Nanobody design against UPF0201 protein HYG87_01205 from Methanobacterium

Target sequence: MQCSLKVYTRVNPTEDPEKVKKAITNIFKPGEMEIGSSNITLHAGIDSLLKLKEDLEQRKIRSCARSVMKVQGNKISFMLSKQAALVDVVNLLESDSPLGELEVEITTSDVEGLLNWLAPDIEDDY

Starting nanobody (both chains are numbered sequentially): QVQLVESGGGLVQVGGSLRLSCVVSGSNFSRYLVGWYRQAPGKRREMVADITNTGSPIYAGSVKGRFTISRDNAKKTSYLQMNNVKPEDTGVYYCRLITRRNYWGQGTQVTVSS

The predicted pose of the binder on its target:
Amino acid sequence: MQCSLKVYTRVNPTEDPEKVKKAITNIFKPGEMEIGSSNITLHAGIDSLLKLKEDLEQRKIRSCARSVMKVQGNKISFMLSKQAALVDVVNLLESDSPLGELEVEITTSDVEGLLNWLAPDIEDDY
Amino acid sequence: QVQLVESGGGLVQVGGSLRLSCVVSGSNFSRYLVGWYRQAPGKRREMVADITNTGSPIYAGSVKGRFTISRDNAKKTSYLQMNNVKPEDTGVYYCRLITRRNYWGQGTQVTVSS
């Protein structure tokens, strides 16, 4: 499966840029970082989603993830708490915060397949 | 009831090849993702490869380019072709039917020897 992962976040004046980088890399690696004056963007592929998949399963939050992840065309988007990610915890958010969060966007030609891979929510046969 | 039966495990030399099969019964196989996972002694079970219900494969980085996952929906079977095997590929390989609940096979032992 081919996909393009983008993780964007603001780096506020009160934040340590190294901690913001760690928040991203605790959840998403490997990838190519673009470090701006007030933001950081990670560009990556499917390999950087494996940790997220495992974390969603281990925390038993896959149904919650499905309800928060937004689909538009060939894109899946959601937000993760930056503070939780710094301590290696996946916490999916319904809305942004004043400090900004990790904004995740995945582009793929197989949206259904990728969603079912990340957060399986298909009922068993009856 | 859902049942998964793995076969094809055994002893294989470094650089060799082995093909695993997983036959699934008691389900509408074509609706679900199927995966192969492995566990070495003292380690957690880890993902090796998954294949979507539409046939899109996803591989762990450690096996990419060496292993190929496939599925035959008519036979309700998934295959894992293991090429150019390495000592770190040794472990018990489990087939997984990926639903809201997880269904696992019994596992098949793969041992890579020099």

All structures and binding effects described here were predicted by computation, and none was measured experimentally.

1. The first mutant carried R100F in CDR3, with the starting nanobody as the template (the best design so far). R100 had formed a salt bridge with target D121, packed against E123, and made backbone hydrogen bonds to R62 and I122. Following R100F, the target was predicted to be bound far worse than by the template. F100 lost all these contacts and made a backbone hydrogen bond to target D110 instead, while binder P57 lost its backbone bond to target M1. The binder appeared to have shifted, perhaps because a bulky aromatic ring suited this acidic loop poorly.

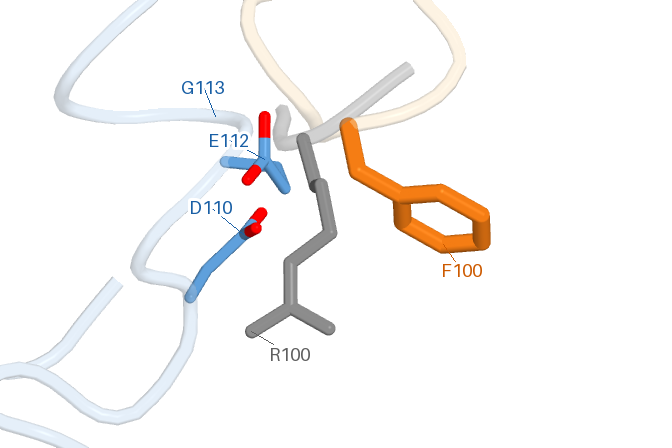
R100F near target D110, E112 and G113, with the old binder laid onto the new pose, the old side chain in gray, the new one in orange and target residues in blue. Dashes in these pictures mark polar contacts in a single prediction; some don't hold up in repeat predictions, and the text doesn't count them.

2. This mutant combined R31V+T52Y+R100L. In CDR1, R31 had formed a salt bridge with target D125; in CDR2, T52 had packed against target G113; and R100 had lain along the target's D121–E123 stretch. The effect of the three changes was a large drop in predicted affinity. No reliable binding arrangement emerged, so neither new contacts nor a single culprit could be identified.

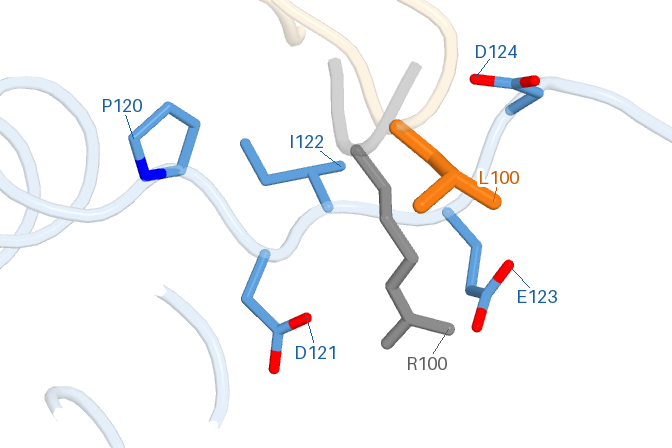
R100L beside target residues P120 to D124, with the mutant laid onto the earlier design's pose.

3. R100S put a small polar residue in place of the arginine that had paired with target D121 and touched R62, I122 and E123. According to the prediction, it probably made no difference to binding. S100 kept only the backbone hydrogen bond with target I122, and binder S56 gained packing against target D110. The salt bridge therefore seemed dispensable, which suggested that phenylalanine had suffered from its bulk or hydrophobicity more than from the missing charge.

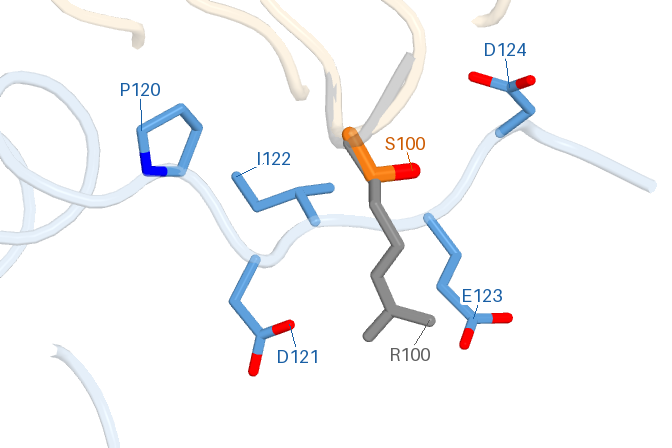
R100S beside target residues P120 to D124.

4. The changes were N28I+L33T+S56D. In CDR1, the N28 backbone had hydrogen-bonded to target D125, and L33 had packed against target N116 and W117. In CDR2, S56 had packed against target M1 and hydrogen-bonded to D110. Against the target, this mutant performed far worse than the template in the prediction. I28 and T33 only grazed their partners, and binder R31 and Y32 lost polar contacts with the target's acidic tail. D56 still touched target M1 but placed a negative charge beside D110. Repulsion there and a looser CDR1 were both plausible causes, and they could not be separated.

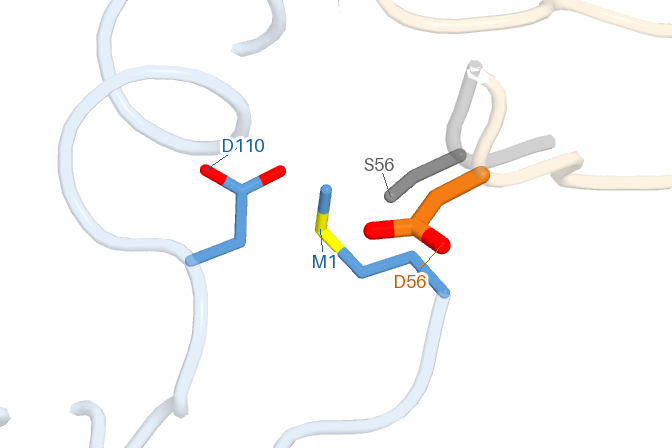
S56D with target M1 and D110.

5. S56N lengthened the CDR2 side chain that had touched target M1 and hydrogen-bonded to D110. With S56N, the binder was predicted to grip the target better, and this mutant became the template. N56 kept both contacts and also packed against D110, while binder Y37 in the framework gained a hydrogen bond to target K53. The neutral amide probably filled the site more fully while still donating a hydrogen bond to the carboxylate.

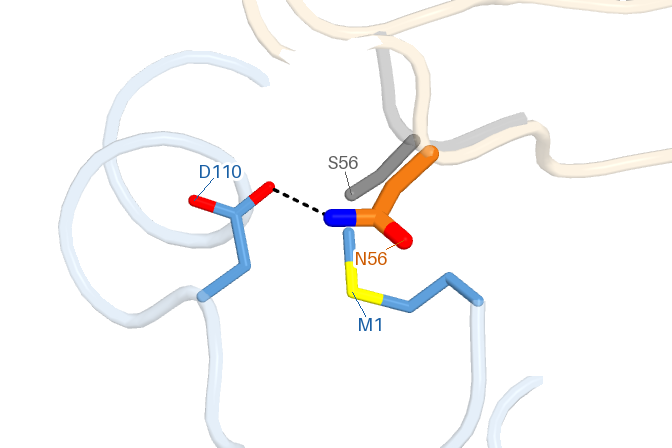
S56N with target M1 and D110.

6. N102F replaced a CDR3 residue that had only brushed target E57 and R62. Following N102F, the target was expected to be bound as well as by the template. F102 packed against both residues, and binder R96 no longer sat close to the like charge of target R62. These apparent gains did not register, possibly because a ring resting on flexible, charged side chains buries little hydrophobic surface. The change was not kept.

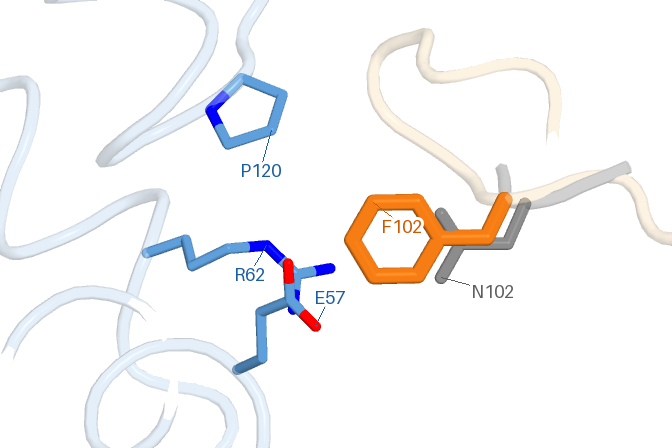
N102F with target E57, R62 and P120.

7. T99Q altered the CDR3 threonine that had hydrogen-bonded to target D124. This change left predicted affinity about where it was. Q99 made only slight contact with target D121, and the binder R100 backbone gained a bond to target E123. In CDR1, N28 and R31 lost their bonds to target D125, and Y32 stopped packing against I122. The target's tail seemed able to trade one set of contacts for another, and the template was retained.

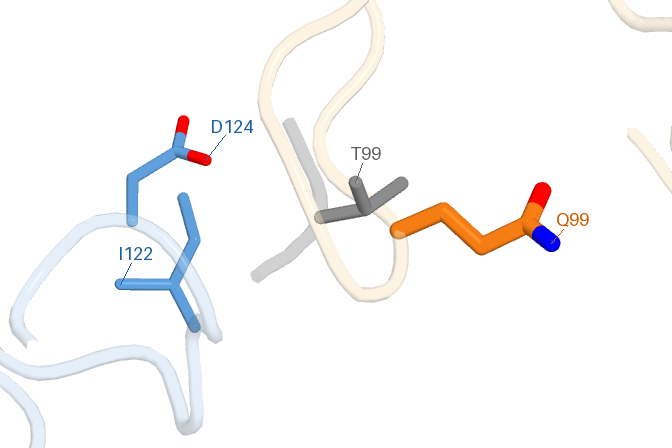
T99Q with target I122 and D124.

8. T52N changed a CDR2 residue that, in the current template, hydrogen-bonded to target D110 and packed against G113. The prediction was that it probably impaired binding, and by a large margin. N52 found no stable partner. Binder T54 also lost its bond to target D110, and N56 came away from target M1. New bonds elsewhere, to target D47, R62 and E123, did not compensate. The compact threonine likely fitted against the helix at G113 in a way that positioned its CDR2 neighbours too.

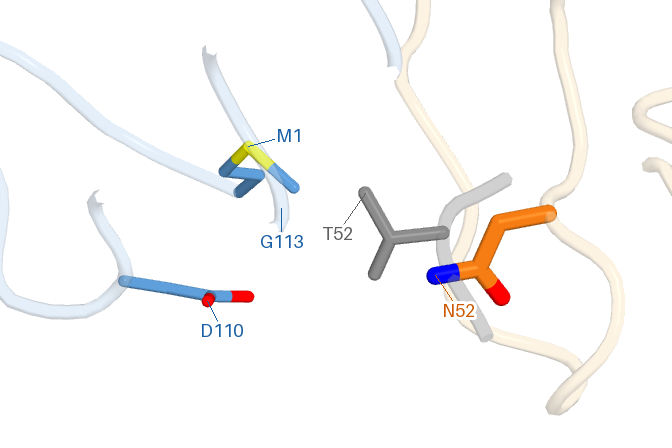
T52N with target M1, D110 and G113.

9. Y59R replaced a CDR2 tyrosine that had lightly touched target D47 and L50. Against the target, the Y59R mutant was computed to perform worse than the template. R59 remained at the fringe of D47 without forming a salt bridge, and the bond from binder Y37 to target K53 disappeared. These small differences did not clearly explain the result; the tyrosine may have helped support the binder's own structure.

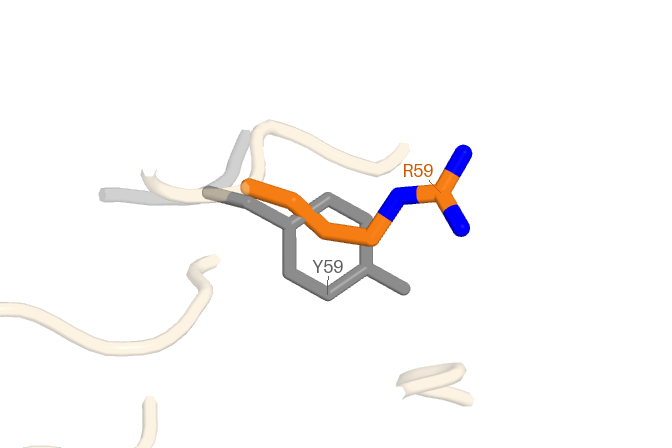
Y59R, with no target residue close enough to be drawn.

10. R31N removed the positive charge in CDR1 that had paired with target D125. With R31N, the binder's predicted grip on the target stayed about the same, and the change was not adopted. N31 had no lasting contact, and the bond from binder Y37 to target K53 was again absent. Neither interaction appeared essential. The salt bridge, near the end of the target chain, was probably too exposed to water to contribute much.

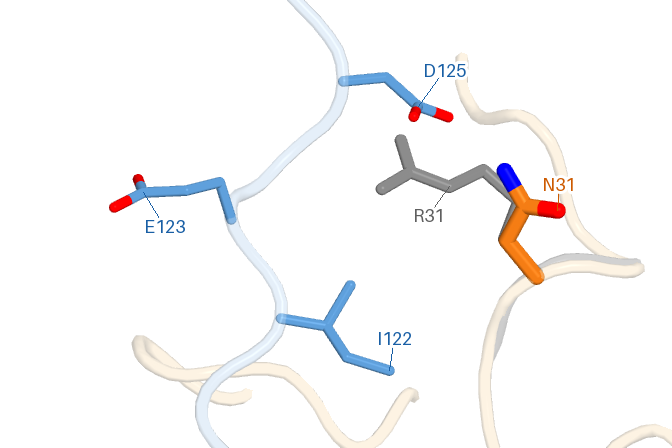
R31N with target I122, E123 and D125.

11. T99W put a large aromatic side chain where threonine had hydrogen-bonded to target D124. Following this change, the target was predicted to be bound about as well as by the template, which stayed in place. W99 made no consistent contact. CDR1 lost the same contacts as with T99Q, while binder R100 gained a backbone bond to target E123 and binder N102 bonded to D124. The tail again seemed to adjust, with the ring left outside the interface.

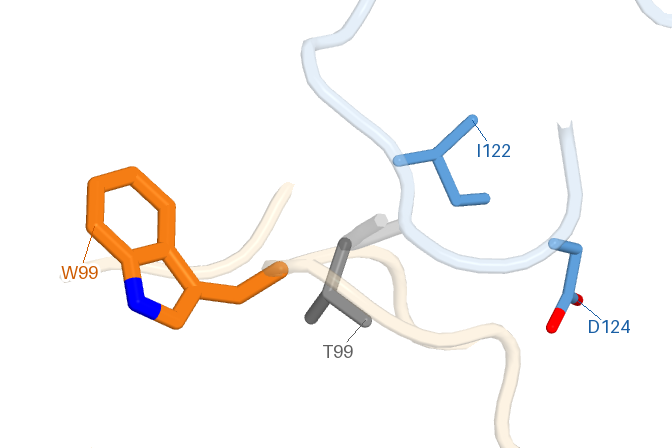
T99W with target I122 and D124.

12. This mutant combined N56K+R100N+N102H. N56 had contacted target M1 and D110, R100 had run along target D121–E123, and N102 had been just within reach of target E57 and R62. Together, the changes sharply lowered predicted affinity. Yet each new residue found partners: K56 formed a salt bridge with D110, N100 packed along the loop and kept the backbone bond with I122, and H102 hydrogen-bonded to E57 and R62. Meanwhile, binder T52, T99 and Y37 lost their bonds to target D110, D124 and K53, respectively. Lysine may have disturbed the arrangement around D110, but no change was tested alone.

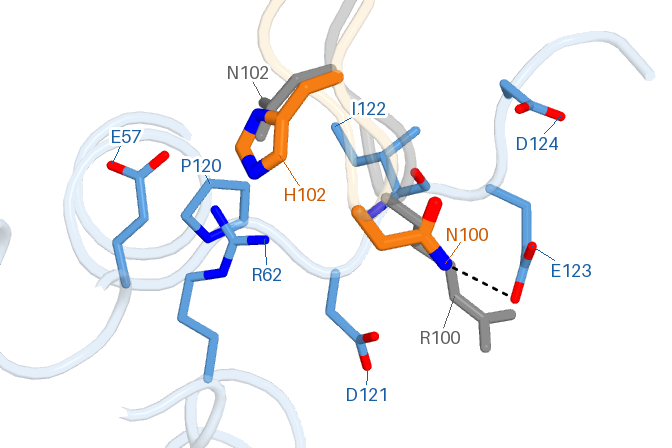
R100N+N102H with target E57, R62 and P120 to D124.

13. T99S removed a methyl group from the residue that had hydrogen-bonded to target D124. In the prediction, T99S probably made no difference to binding, and it was not carried forward. S99 kept that bond and packed against target I122, while binder Y32 lost its bond to the target E123 backbone. With glutamine, tryptophan and serine all tolerated, side-chain identity seemed to matter little here.

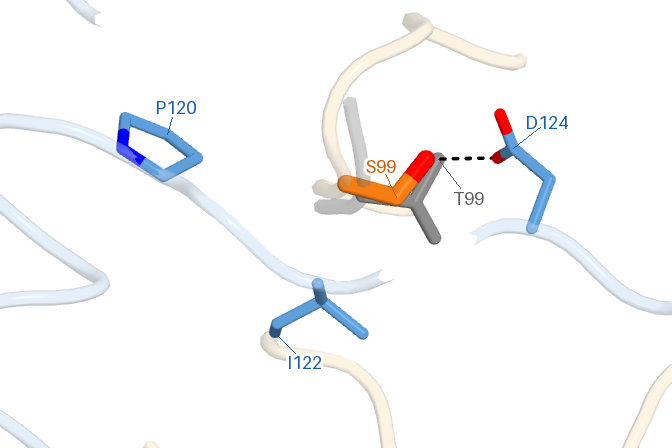
T99S with target P120, I122 and D124.

14. N56V substituted a branched hydrophobic residue for the amide that had packed against target M1 and D110 and hydrogen-bonded to the latter. Against the target, the N56V mutant had a far worse predicted performance than the template. V56 touched only M1. Binder T52 lost both target D110 and G113, and binder Y37 lost target K53, although backbone bonds to target D47 and R62 appeared. Valine could not donate a side-chain hydrogen bond, which likely left D110 poorly satisfied and loosened CDR2.

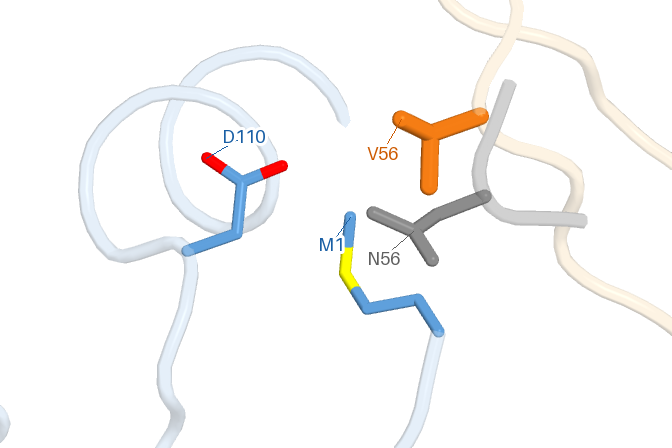
N56V with target M1 and D110.

15. P57L replaced the CDR2 proline whose backbone had hydrogen-bonded to that of target M1. With P57L, the binder was modelled as gripping the target far less well. L57 kept the backbone bond, but binder T52 lost target D110, and framework residues M47 and Y37 lost target W117 and K53. CDR3 gained bonds to target E57 and R62. Proline's value probably lay in its rigidity, which held CDR2 in a suitable shape.

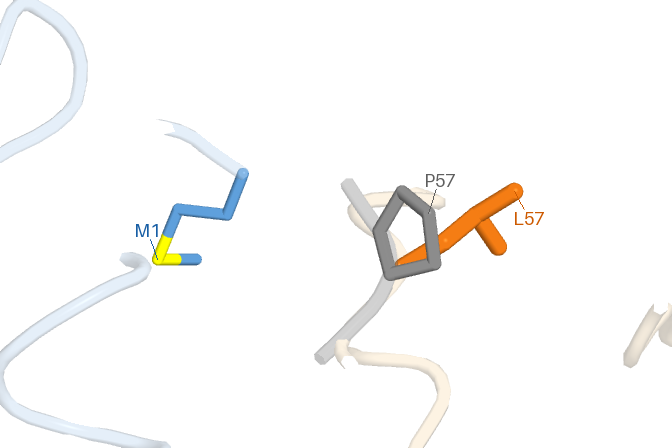
P57L with target M1.

16. The changes were L33V+T54S+I98S. L33 in CDR1 had packed against target N116 and W117, T54 in CDR2 had hydrogen-bonded to target D110, and I98 in CDR3 had packed against target P120. Following these changes, the target was predicted to be bound better than by the template, and all three were kept. V33 and S54 preserved their predecessors' contacts, while S98 only skimmed target R62, N116 and P120. Binder R100 and N102 gained hydrogen bonds to target R62, and binder R101 lost its salt bridge with target D124. The smaller side chains may have let the loops settle closer, though no single change could be credited.

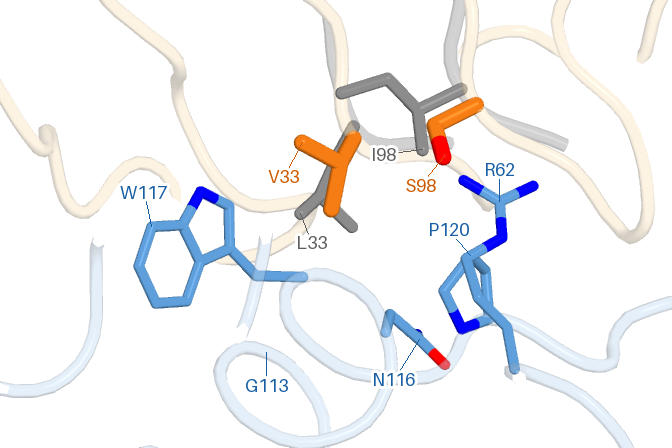
L33V+I98S with target R62, G113, N116, W117 and P120.

The best design was mutant 16, which carried L33V+T54S+S56N+I98S and was predicted to bind far better than the starting nanobody, with a confidently modelled interface.

Final sequence: QVQLVESGGGLVQVGGSLRLSCVVSGSNFSRYVVGWYRQAPGKRREMVADITNSGNPIYAGSVKGRFTISRDNAKKTSYLQMNNVKPEDTGVYYCRLSTRRNYWGQGTQVTVSS

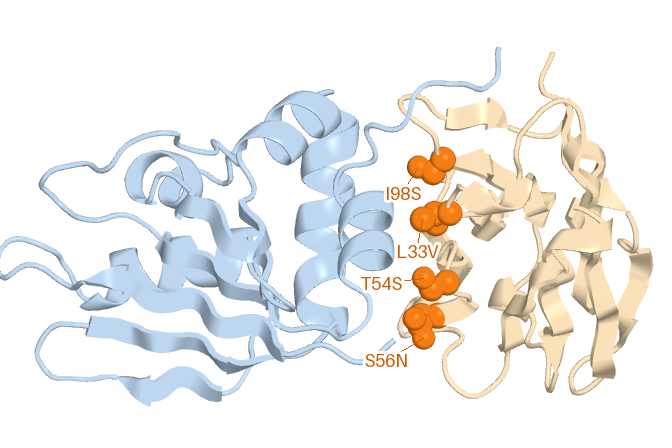
The final complex, with the target in pale blue, the binder in pale orange and the side chains that differ from the start as orange spheres.

Overall, the predictions favored a compact, polar CDR2 around target D110, with neutral hydrogen-bond donors at binder positions 52 (threonine), 54 (serine or threonine) and 56 (asparagine over serine), and proline at 57. Target W117 was covered by binder V33, M47, D50 and I58, suggesting a need for mostly hydrophobic packing there. Salt bridges joined binder D50, K64 and R96 to target K53, D47 and E57, respectively. Of these covering and bridging positions, only 33 was varied.

Binder Y32, R100 and Y103 held the target's acidic tail, but the predictions were more permissive in this region: positions 31, 99 and 102 accepted every single change tried, and 100 accepted serine. They disfavored asparagine at 52, valine at 56, leucine at 57, arginine at 59 and phenylalanine at 100. Charged residues at 56 also appeared unfavorable, although they were tested only alongside other changes.